The target was a carboxypeptidase-like regulatory domain-containing protein from Hymenobacter, possibly just one domain of it. Its site combined a patch of strands with neighbouring loops and part of a helix, and the binder was a nanobody.

Target: MSPSMSQMNTFLLLLALVLSLGTAHGQPTRILTGRLLDDRLEVVPRANIYARDTILIGTTDLEGYFKLDVPVTTTTLHFTAIGYEVTTLKLSRECVNLEVLLLLASTHDFMSVRRVNRQEFKRFKHLPQLYQQAYEKGLFKSRAPCASPFFTNWVPRPANR

Starting nanobody: QVQLVESGGGLVQPGGRLRLSCAASGFDFIFANMQWYRQSPGTERELVAAISSNGGRTDYGDSVKGRFTISRDNAKTTVYLEMNSLKPEDTATYYCSAKFLTTPYWGRGTQVTVSS

In silico complex, binder last:
Amino acid sequence: MSPSMSQMNTFLLLLALVLSLGTAHGQPTRILTGRLLDDRLEVVPRANIYARDTILIGTTDLEGYFKLDVPVTTTTLHFTAIGYEVTTLKLSRECVNLEVLLLLASTHDFMSVRRVNRQEFKRFKHLPQLYQQAYEKGLFKSRAPCASPFFTNWVPRPANR
Amino acid sequence: QVQLVESGGGLVQPGGRLRLSCAASGFDFIFANMQWYRQSPGTERELVAAISSNGGRTDYGDSVKGRFTISRDNAKTTVYLEMNSLKPEDTATYYCSAKFLTTPYWGRGTQVTVSS
């Protein structure tokens, strides 16, 4: 059976659409929901959420809430907003409600990479106290995050030492 | 597709000035920390300058402090290195680097040669 010109054009358009939507096709997905606050426990609206490298998969609403539909194989999410450090979460299969904190970026000219990394690591180590405060204020439903945040250095190390 | 394209290198006399530019594309530049590295033959690549995504934090290698200035223009998605009081030891290939989220990206480099 030979396709007609119209059937060929329709097939090519459908193929192009499938390729352009070519995320998670044929893979199971799951819904992740949650809320984003900052280290003052204020909402962070319109923050960007990335799954890999440069792939934007969602944003937070005006009250800091988000809803994501991601492949079950997704292991990492990144949360960004202007004026904040990136928060990176390592996901588990069991964790579907993500309560996330962003840390305000500091502004200090001529601060060394080593000093920045030390200060940001100290702020990262303070996250459990912030989660406890958010829980006590009724802003978060849990005292501790089910997805593990992890720390990264401010600048990359060169691949060749 | 991420691209970092350096320009502004060249030959200059000791004591001279140069301004390097790095045009960036393919990622959300406003969320990236930007850096300049340099490498001479037979040496390891070293950090020259770094600037945070919001421009509020900068750092410099000890040998360039007070002589070099890193800056960024988020509207042009471009990072700059102003190099003053250049010395022969500043001769190197200068690389633009971006850390976006957790991933580093590298430009192809631009040559700076300082000689009398």

All structures and changes in binding described here were predicted by computation, and none was observed experimentally. Numbering is sequential along each chain, without an antibody scheme. Mutated residues belong to the binder, and the residues they touch belong to the target. Each mutant was made from, and compared with, the parent sequence, meaning the best design up to that point.

## Mutant 1

Y105D replaced a CDR3 tyrosine that only grazed Thr54. The mutant was far inferior by the score, and no reliable complex was predicted. So faint a contact does not explain this; the tyrosine may have supported the loop's shape.

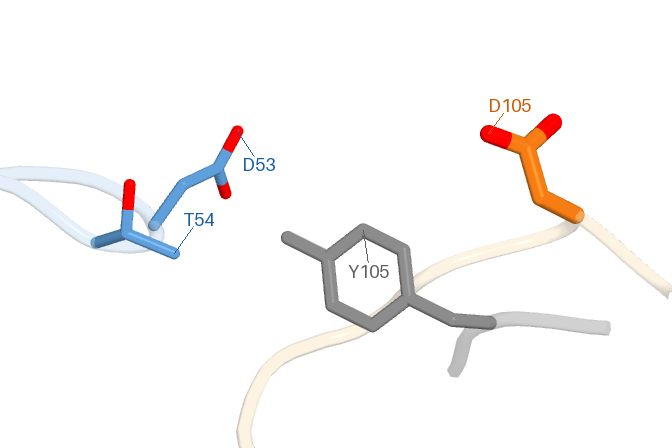
Y105D laid onto the parent's pose near Asp53 and Thr54, with the old side chain gray, the new one orange and target residues blue. These views use one predicted model apiece and draw its polar contacts as dashes; some don't hold up in repeat predictions, and the text doesn't count them.

## Mutant 2

F31V, D59S and P104L altered all three CDRs. Phe31 had packed on Thr80, Ala81 and Ile82, Asp59 on Ser112 and Val113 (also bonding to the latter's backbone), and Pro104 on Pro156. Superior by the score, this became the parent sequence. Val31 kept Thr80 and Ile82, and Leu104 kept Pro156. Ser59 hydrogen-bonded to the Met111 and Val113 backbones and touched Trp154. That fit may have outweighed hydrogen bonds lost from binder Asp28 and Asn33, but no mutation was isolated.

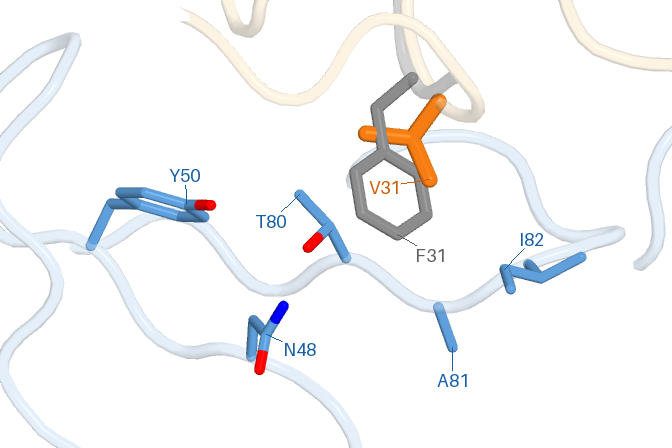
F31V beside target Tyr50, Thr80, Ala81 and Ile82.

## Mutant 3

S52T, R57S and T103L came together. Ser52 had rested on Trp154, and Thr103 had brushed Asp53. Arg57 had formed salt bridges with Glu85 and Glu120 while lying against Ser106, Thr107, His108, Val116 and Trp154. The result was far inferior by the score. Thr52 retained Trp154 and Leu103 met Asp53. Ser57 bonded to the Ser106 and His108 backbones but no longer reached the glutamates, Val116 or Trp154, so lost reach was a plausible cause.

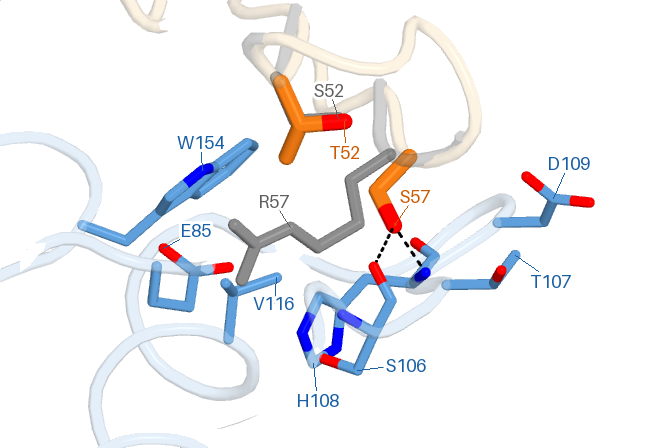
R57S and S52T among target Glu85, His108, Val116 and Trp154.

## Mutant 4

N54D, G56A and Y105I changed peripheral residues: Asn54 near Ala105 and Ser106, Gly56 near Thr107 to Asp109, and Tyr105 near Asp53. By the score, the mutant was greatly inferior. Asp54 packed on Gly83, Ala56 grazed Thr107, Ile105 had no stable partner, and binder Ser52 left Trp154. The CDR2 turn may have been disturbed, although losing Tyr105 could also have been responsible.

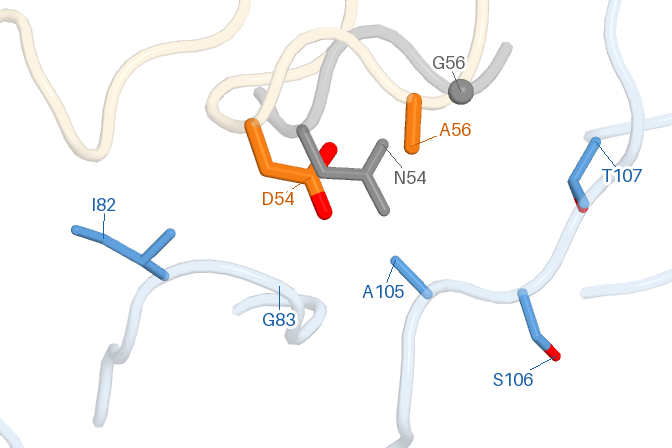
N54D and G56A near target Gly83, Ala105, Ser106 and Thr107.

## Mutant 5

R57Y alone replaced the arginine that paired with Glu85 and Glu120 and lay across His108, Val116 and Trp154. The score was essentially unchanged, and the parent sequence stayed. Tyr57 gave up both salt bridges but preserved those packing contacts and bonded to the Ser112 backbone. This suggested that a large side chain covering the surface could substitute for charge pairing.

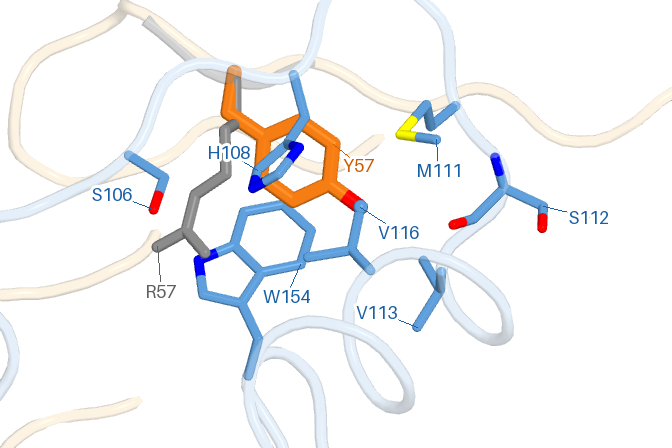
R57Y with target His108, Ser112, Val116 and Trp154.

## Mutant 6

S59T, K99N and Y105L were combined. Ser59 had bonded to the Met111 and Val113 backbones, Lys99 had bonded to Thr152 and the Asn153 backbone, and Tyr105 had skimmed Asp53. This mutant proved inferior by the score. Thr59 kept only its Met111 bond, Asn99 merely packed on Pro156, and Leu105 found no lasting contact. Asparagine was probably too short to replace lysine's hydrogen bonds, though the cost could have been shared.

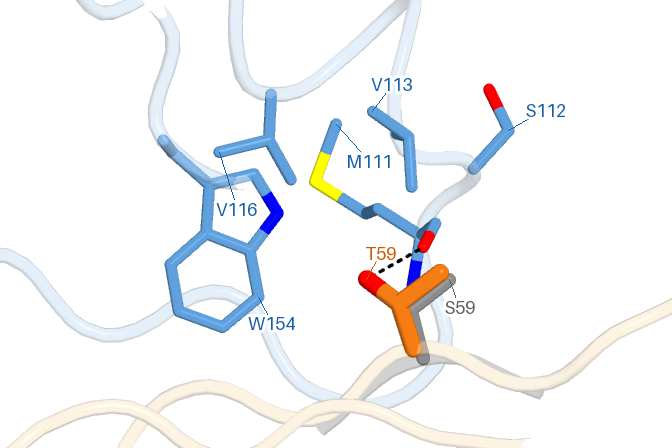
S59T beside target Met111, Ser112, Val113 and Trp154.

## Mutant 7

S52L, T58R and L104F enlarged three side chains. Ser52 had touched Trp154, Leu104 had touched Pro156, and Thr58 had barely reached Asp109, Met111 and Trp154. The score marked the mutant as far inferior. Leu52 stayed on Trp154, Arg58 reached Phe110, and Phe104 added Val155. However, binder Tyr37 lost Pro158, Leu47 lost Val155, and Arg57 lost Glu85. The added bulk may have shifted the interface.

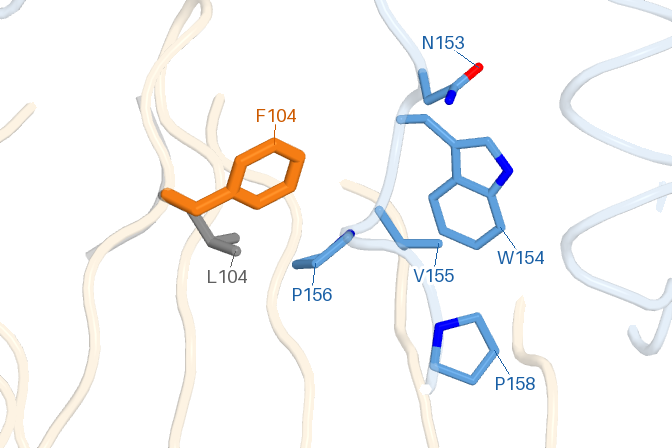
L104F near target Val155, Pro156 and Pro158.

## Mutant 8

V31T, N54D and T102V kept similar shapes but altered polarity or charge. Val31 had packed on Thr80 and Ile82, Asn54 had grazed Ala105 and Ser106, and Thr102 had contacted His78, Thr88, Phe150 and Thr152. Together they were much inferior by the score. Thr31 lost Ile82, Asp54 made only glancing contacts, and Val102 retained just His78 and Thr152. A hydroxyl beside hydrophobic Ile82 may have hurt, as may the new charge.

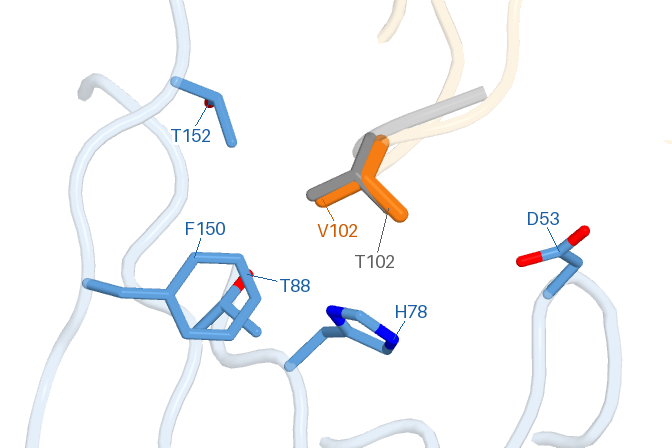
T102V among target His78, Thr88, Phe150 and Thr152.

## Mutant 9

A50V, S52R and F100L changed two small residues on Trp154 and a phenylalanine on target Tyr50. The mutant was far inferior by the score, with no dependable binding geometry. Crowding around the tryptophan was one possibility, and loss of aromatic packing another.

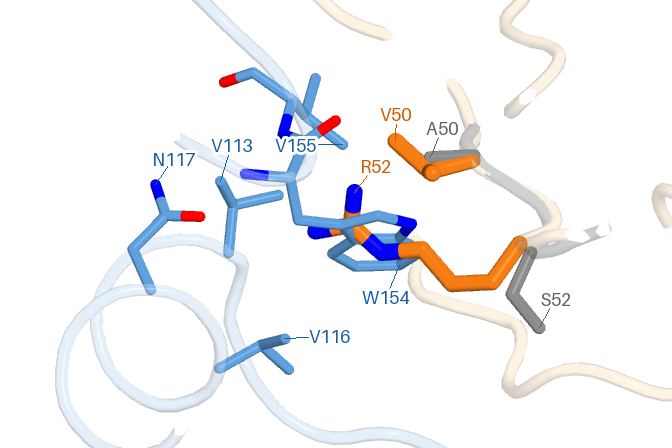
S52R and A50V laid onto the parent's pose near target Val116, Trp154 and Val155.

## Mutant 10

D28G, G56S and L101I followed. Asp28 had brushed Asn48 and Tyr50, Gly56 had bordered Thr107 to Asp109, and Leu101 had packed on Tyr50, Asp53 and His78. Scored against the parent sequence, the mutant was far inferior. Its placement was too uncertain to assign contacts. Moving a side-chain branch or changing glycines can reshape loops, but the cause remained unresolved.

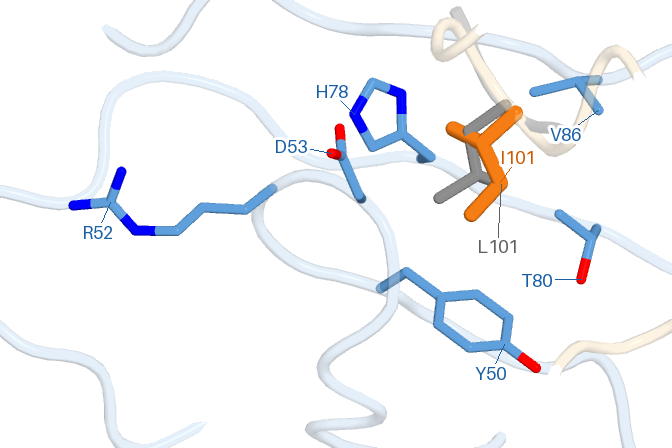
L101I near target Tyr50, Asp53 and His78.

## Mutant 11

K99L, L101Y and T102Q rewrote much of CDR3. Lys99 had bonded to Thr152 and Asn153, Leu101 had lain on Tyr50, Asp53 and His78, and Thr102 on His78, Thr88, Phe150 and Thr152. This combination was inferior by a wide margin in score and yielded no credible pose. Leucine cannot supply lysine's side-chain hydrogen bonds, and the two larger residues may have fitted poorly.

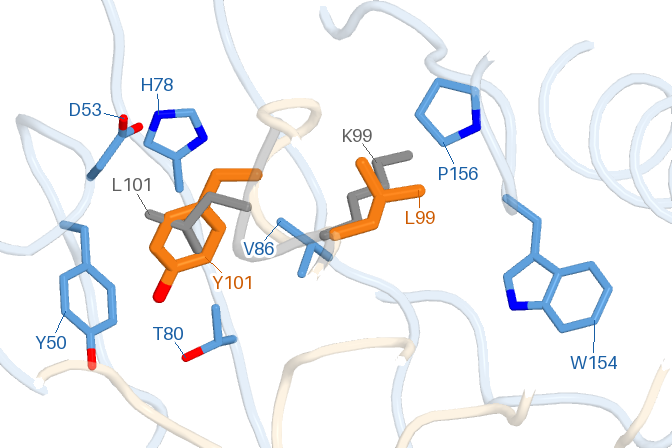
L101Y and K99L laid onto the parent's pose near target Tyr50, His78 and Pro156.

## Mutant 12

T58V exchanged a hydroxyl for a methyl on a CDR2 residue that had scarcely touched Asp109, Met111 and Trp154. It was superior by the score and became the parent sequence. Val58 packed on Phe110, and binder Arg57 gained a hydrogen bond to Ser106. A compact nonpolar side chain probably suited the aromatic neighbour and helped seat the loop.

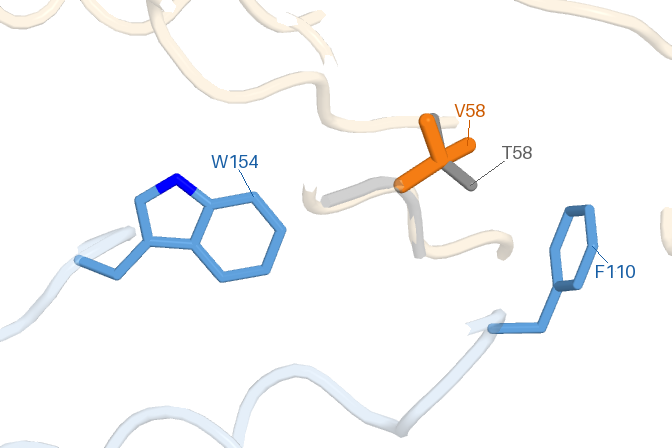
T58V with target Phe110 and Trp154.

## Mutant 13

G26D, A50G and G56L altered three very small residues. Gly26 had grazed Thr54, Ala50 had packed on Trp154, and Gly56 now shared a backbone hydrogen bond with His108. By the score, the result was far inferior. Asp26 had no steady partner, Gly50 barely reached Trp154, and Leu56 packed on Thr107 without the backbone bond. Binder Arg57 also approached the like-charged target Arg123. Looser packing and a displaced CDR2 could both have contributed.

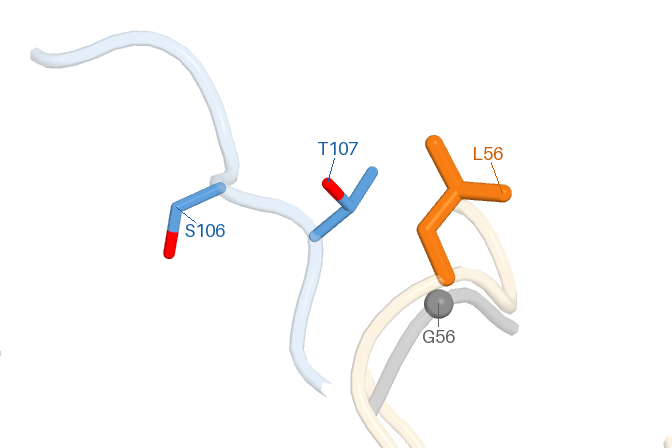
G56L beside target Ser106 and Thr107.

## Mutant 14

I30M, I51L and T102V were made together. Ile30 had packed on Ile82, Ile51 had skimmed Trp154, and Thr102 had contacted His78, Thr88 and Thr152. The mutant emerged superior by the score and was carried forward. All three replacements kept those partners, while binder Val31 gained Ala81. Subtly better packing was possible, but the contacts singled out no mutation. T102V had also been in mutant 8, so that loss need not have come from it.

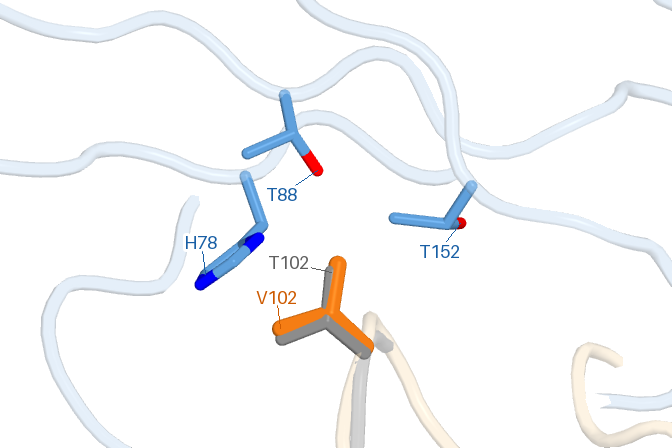
T102V against target His78, Thr88 and Thr152.

## Mutant 15

V31N put an amide where valine had packed on Thr80, Ala81 and Ile82. The mutation was inferior by the score. Asn31 kept Thr80 and bonded to the Ile82 backbone, but lost packing on Ala81 and Ile82. Binder Asn54 and Arg57 also lost their bonds to Ser106. Nonpolar contact here seemed worth more than a new hydrogen bond.

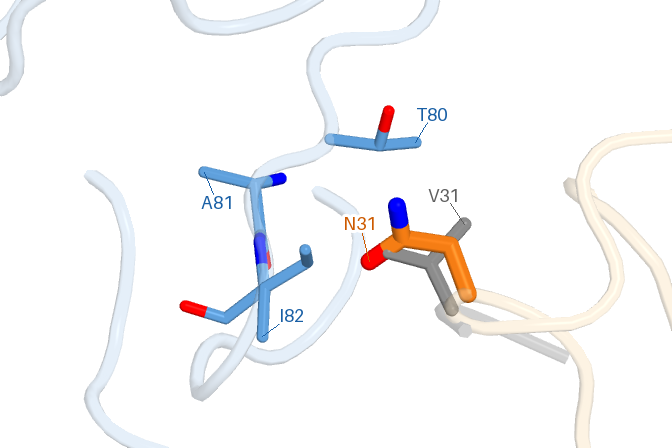
V31N beside target Thr80, Ala81 and Ile82.

## Mutant 16

G56S, S59D and L101F were combined. Gly56 had bonded to the His108 backbone, Ser59 to the Met111 backbone, and Leu101 had packed on Tyr50, Asp53 and His78. The score placed this mutant as far inferior. Ser56 lost its bond, Asp59 bonded to Val113 instead, and Phe101 added Thr80 and Val86. Meanwhile, binder Met30 and Val31 both left Ile82. The larger ring may have pushed CDR1 away, though the CDR2 changes offered another explanation.

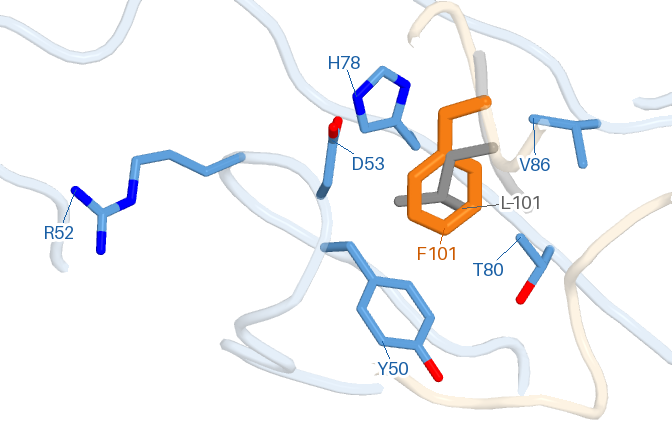
L101F among target Tyr50, His78, Thr80 and Val86.

## Mutant 17

R57A, S59R and L104I replaced the arginine spanning Glu85, Glu120 and Val116, the serine bonded to Met111, and the leucine on Pro156 and Pro158. The mutant was heavily inferior by the score. Ala57 kept only His108 and Trp154, Arg59 packed on Ser112, Val113 and Trp154 without a backbone bond, and Ile104 lost Pro158. An arginine two positions along apparently could not compensate for these losses.

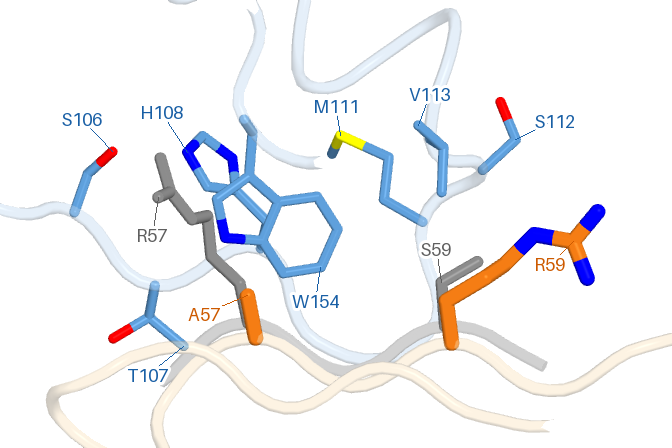
R57A and S59R near target His108, Met111, Val113 and Trp154.

## Mutant 18

V31I, L101I and T103L changed residues facing the strand patch. Val31 had touched Thr80, Ala81 and Ile82, Leu101 had touched Tyr50, Asp53 and His78, and Thr103 had grazed Asp53. The outcome was far inferior by the score. Ile31 lost Ala81, Ile101 traded Asp53 for Thr80, and Leu103 packed on Asp53. Binder Val102 lost Thr88 and Thr152, suggesting that CDR3 had shifted.

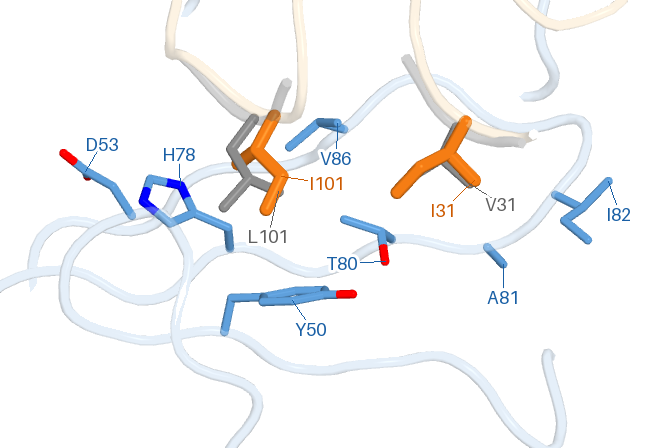
L101I and V31I near target Tyr50, His78, Thr80 and Ile82.

## The resulting design

Mutant 14 was the best overall, carrying I30M, F31V, I51L, T58V, D59S, T102V and P104L. It was far superior to the start by the score, and its interface was predicted with confidence.

Final nanobody: QVQLVESGGGLVQPGGRLRLSCAASGFDFMVANMQWYRQSPGTERELVAALSSNGGRVSYGDSVKGRFTISRDNAKTTVYLEMNSLKPEDTATYYCSAKFLVTLYWGRGTQVTVSS

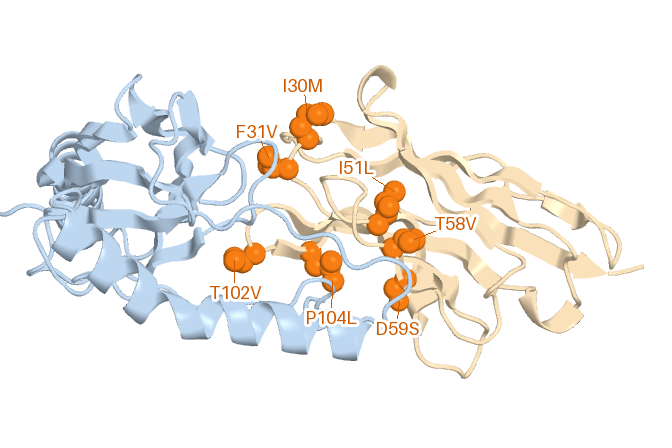
The final complex, with the target pale blue, the binder pale orange and side chains that differ from the start as orange spheres.

## What the target wanted

The predictions favored nonpolar binder residues against the strand patch and its loops: Met30 and Val31 at target Ile82, Phe100 and Leu101 at target Tyr50, and Val102 at target His78 and Thr88. Target Trp154 was best surrounded by small side chains, namely binder Ala50, Ser52 and Ser59. Binder Tyr37, Leu104 and Trp106 covered the proline-rich stretch beyond it.

Binder position 57 suited a large side chain, either arginine or tyrosine. Position 58 favored valine over threonine, although its contact with target Phe110 did not persist in the final model. Binder Asn54, Gly56, Ser59 and Lys99 supplied hydrogen bonds to the target backbone.

The clearest changes to avoid were asparagine at binder position 31 and aspartate at 105, each tested alone. Evidence from combined mutations also argued, less firmly, against shortening Arg57 or Lys99, replacing Gly56 or Leu101, and adding bulk around target Trp154. New contacts often failed to improve predicted binding when established ones were lost.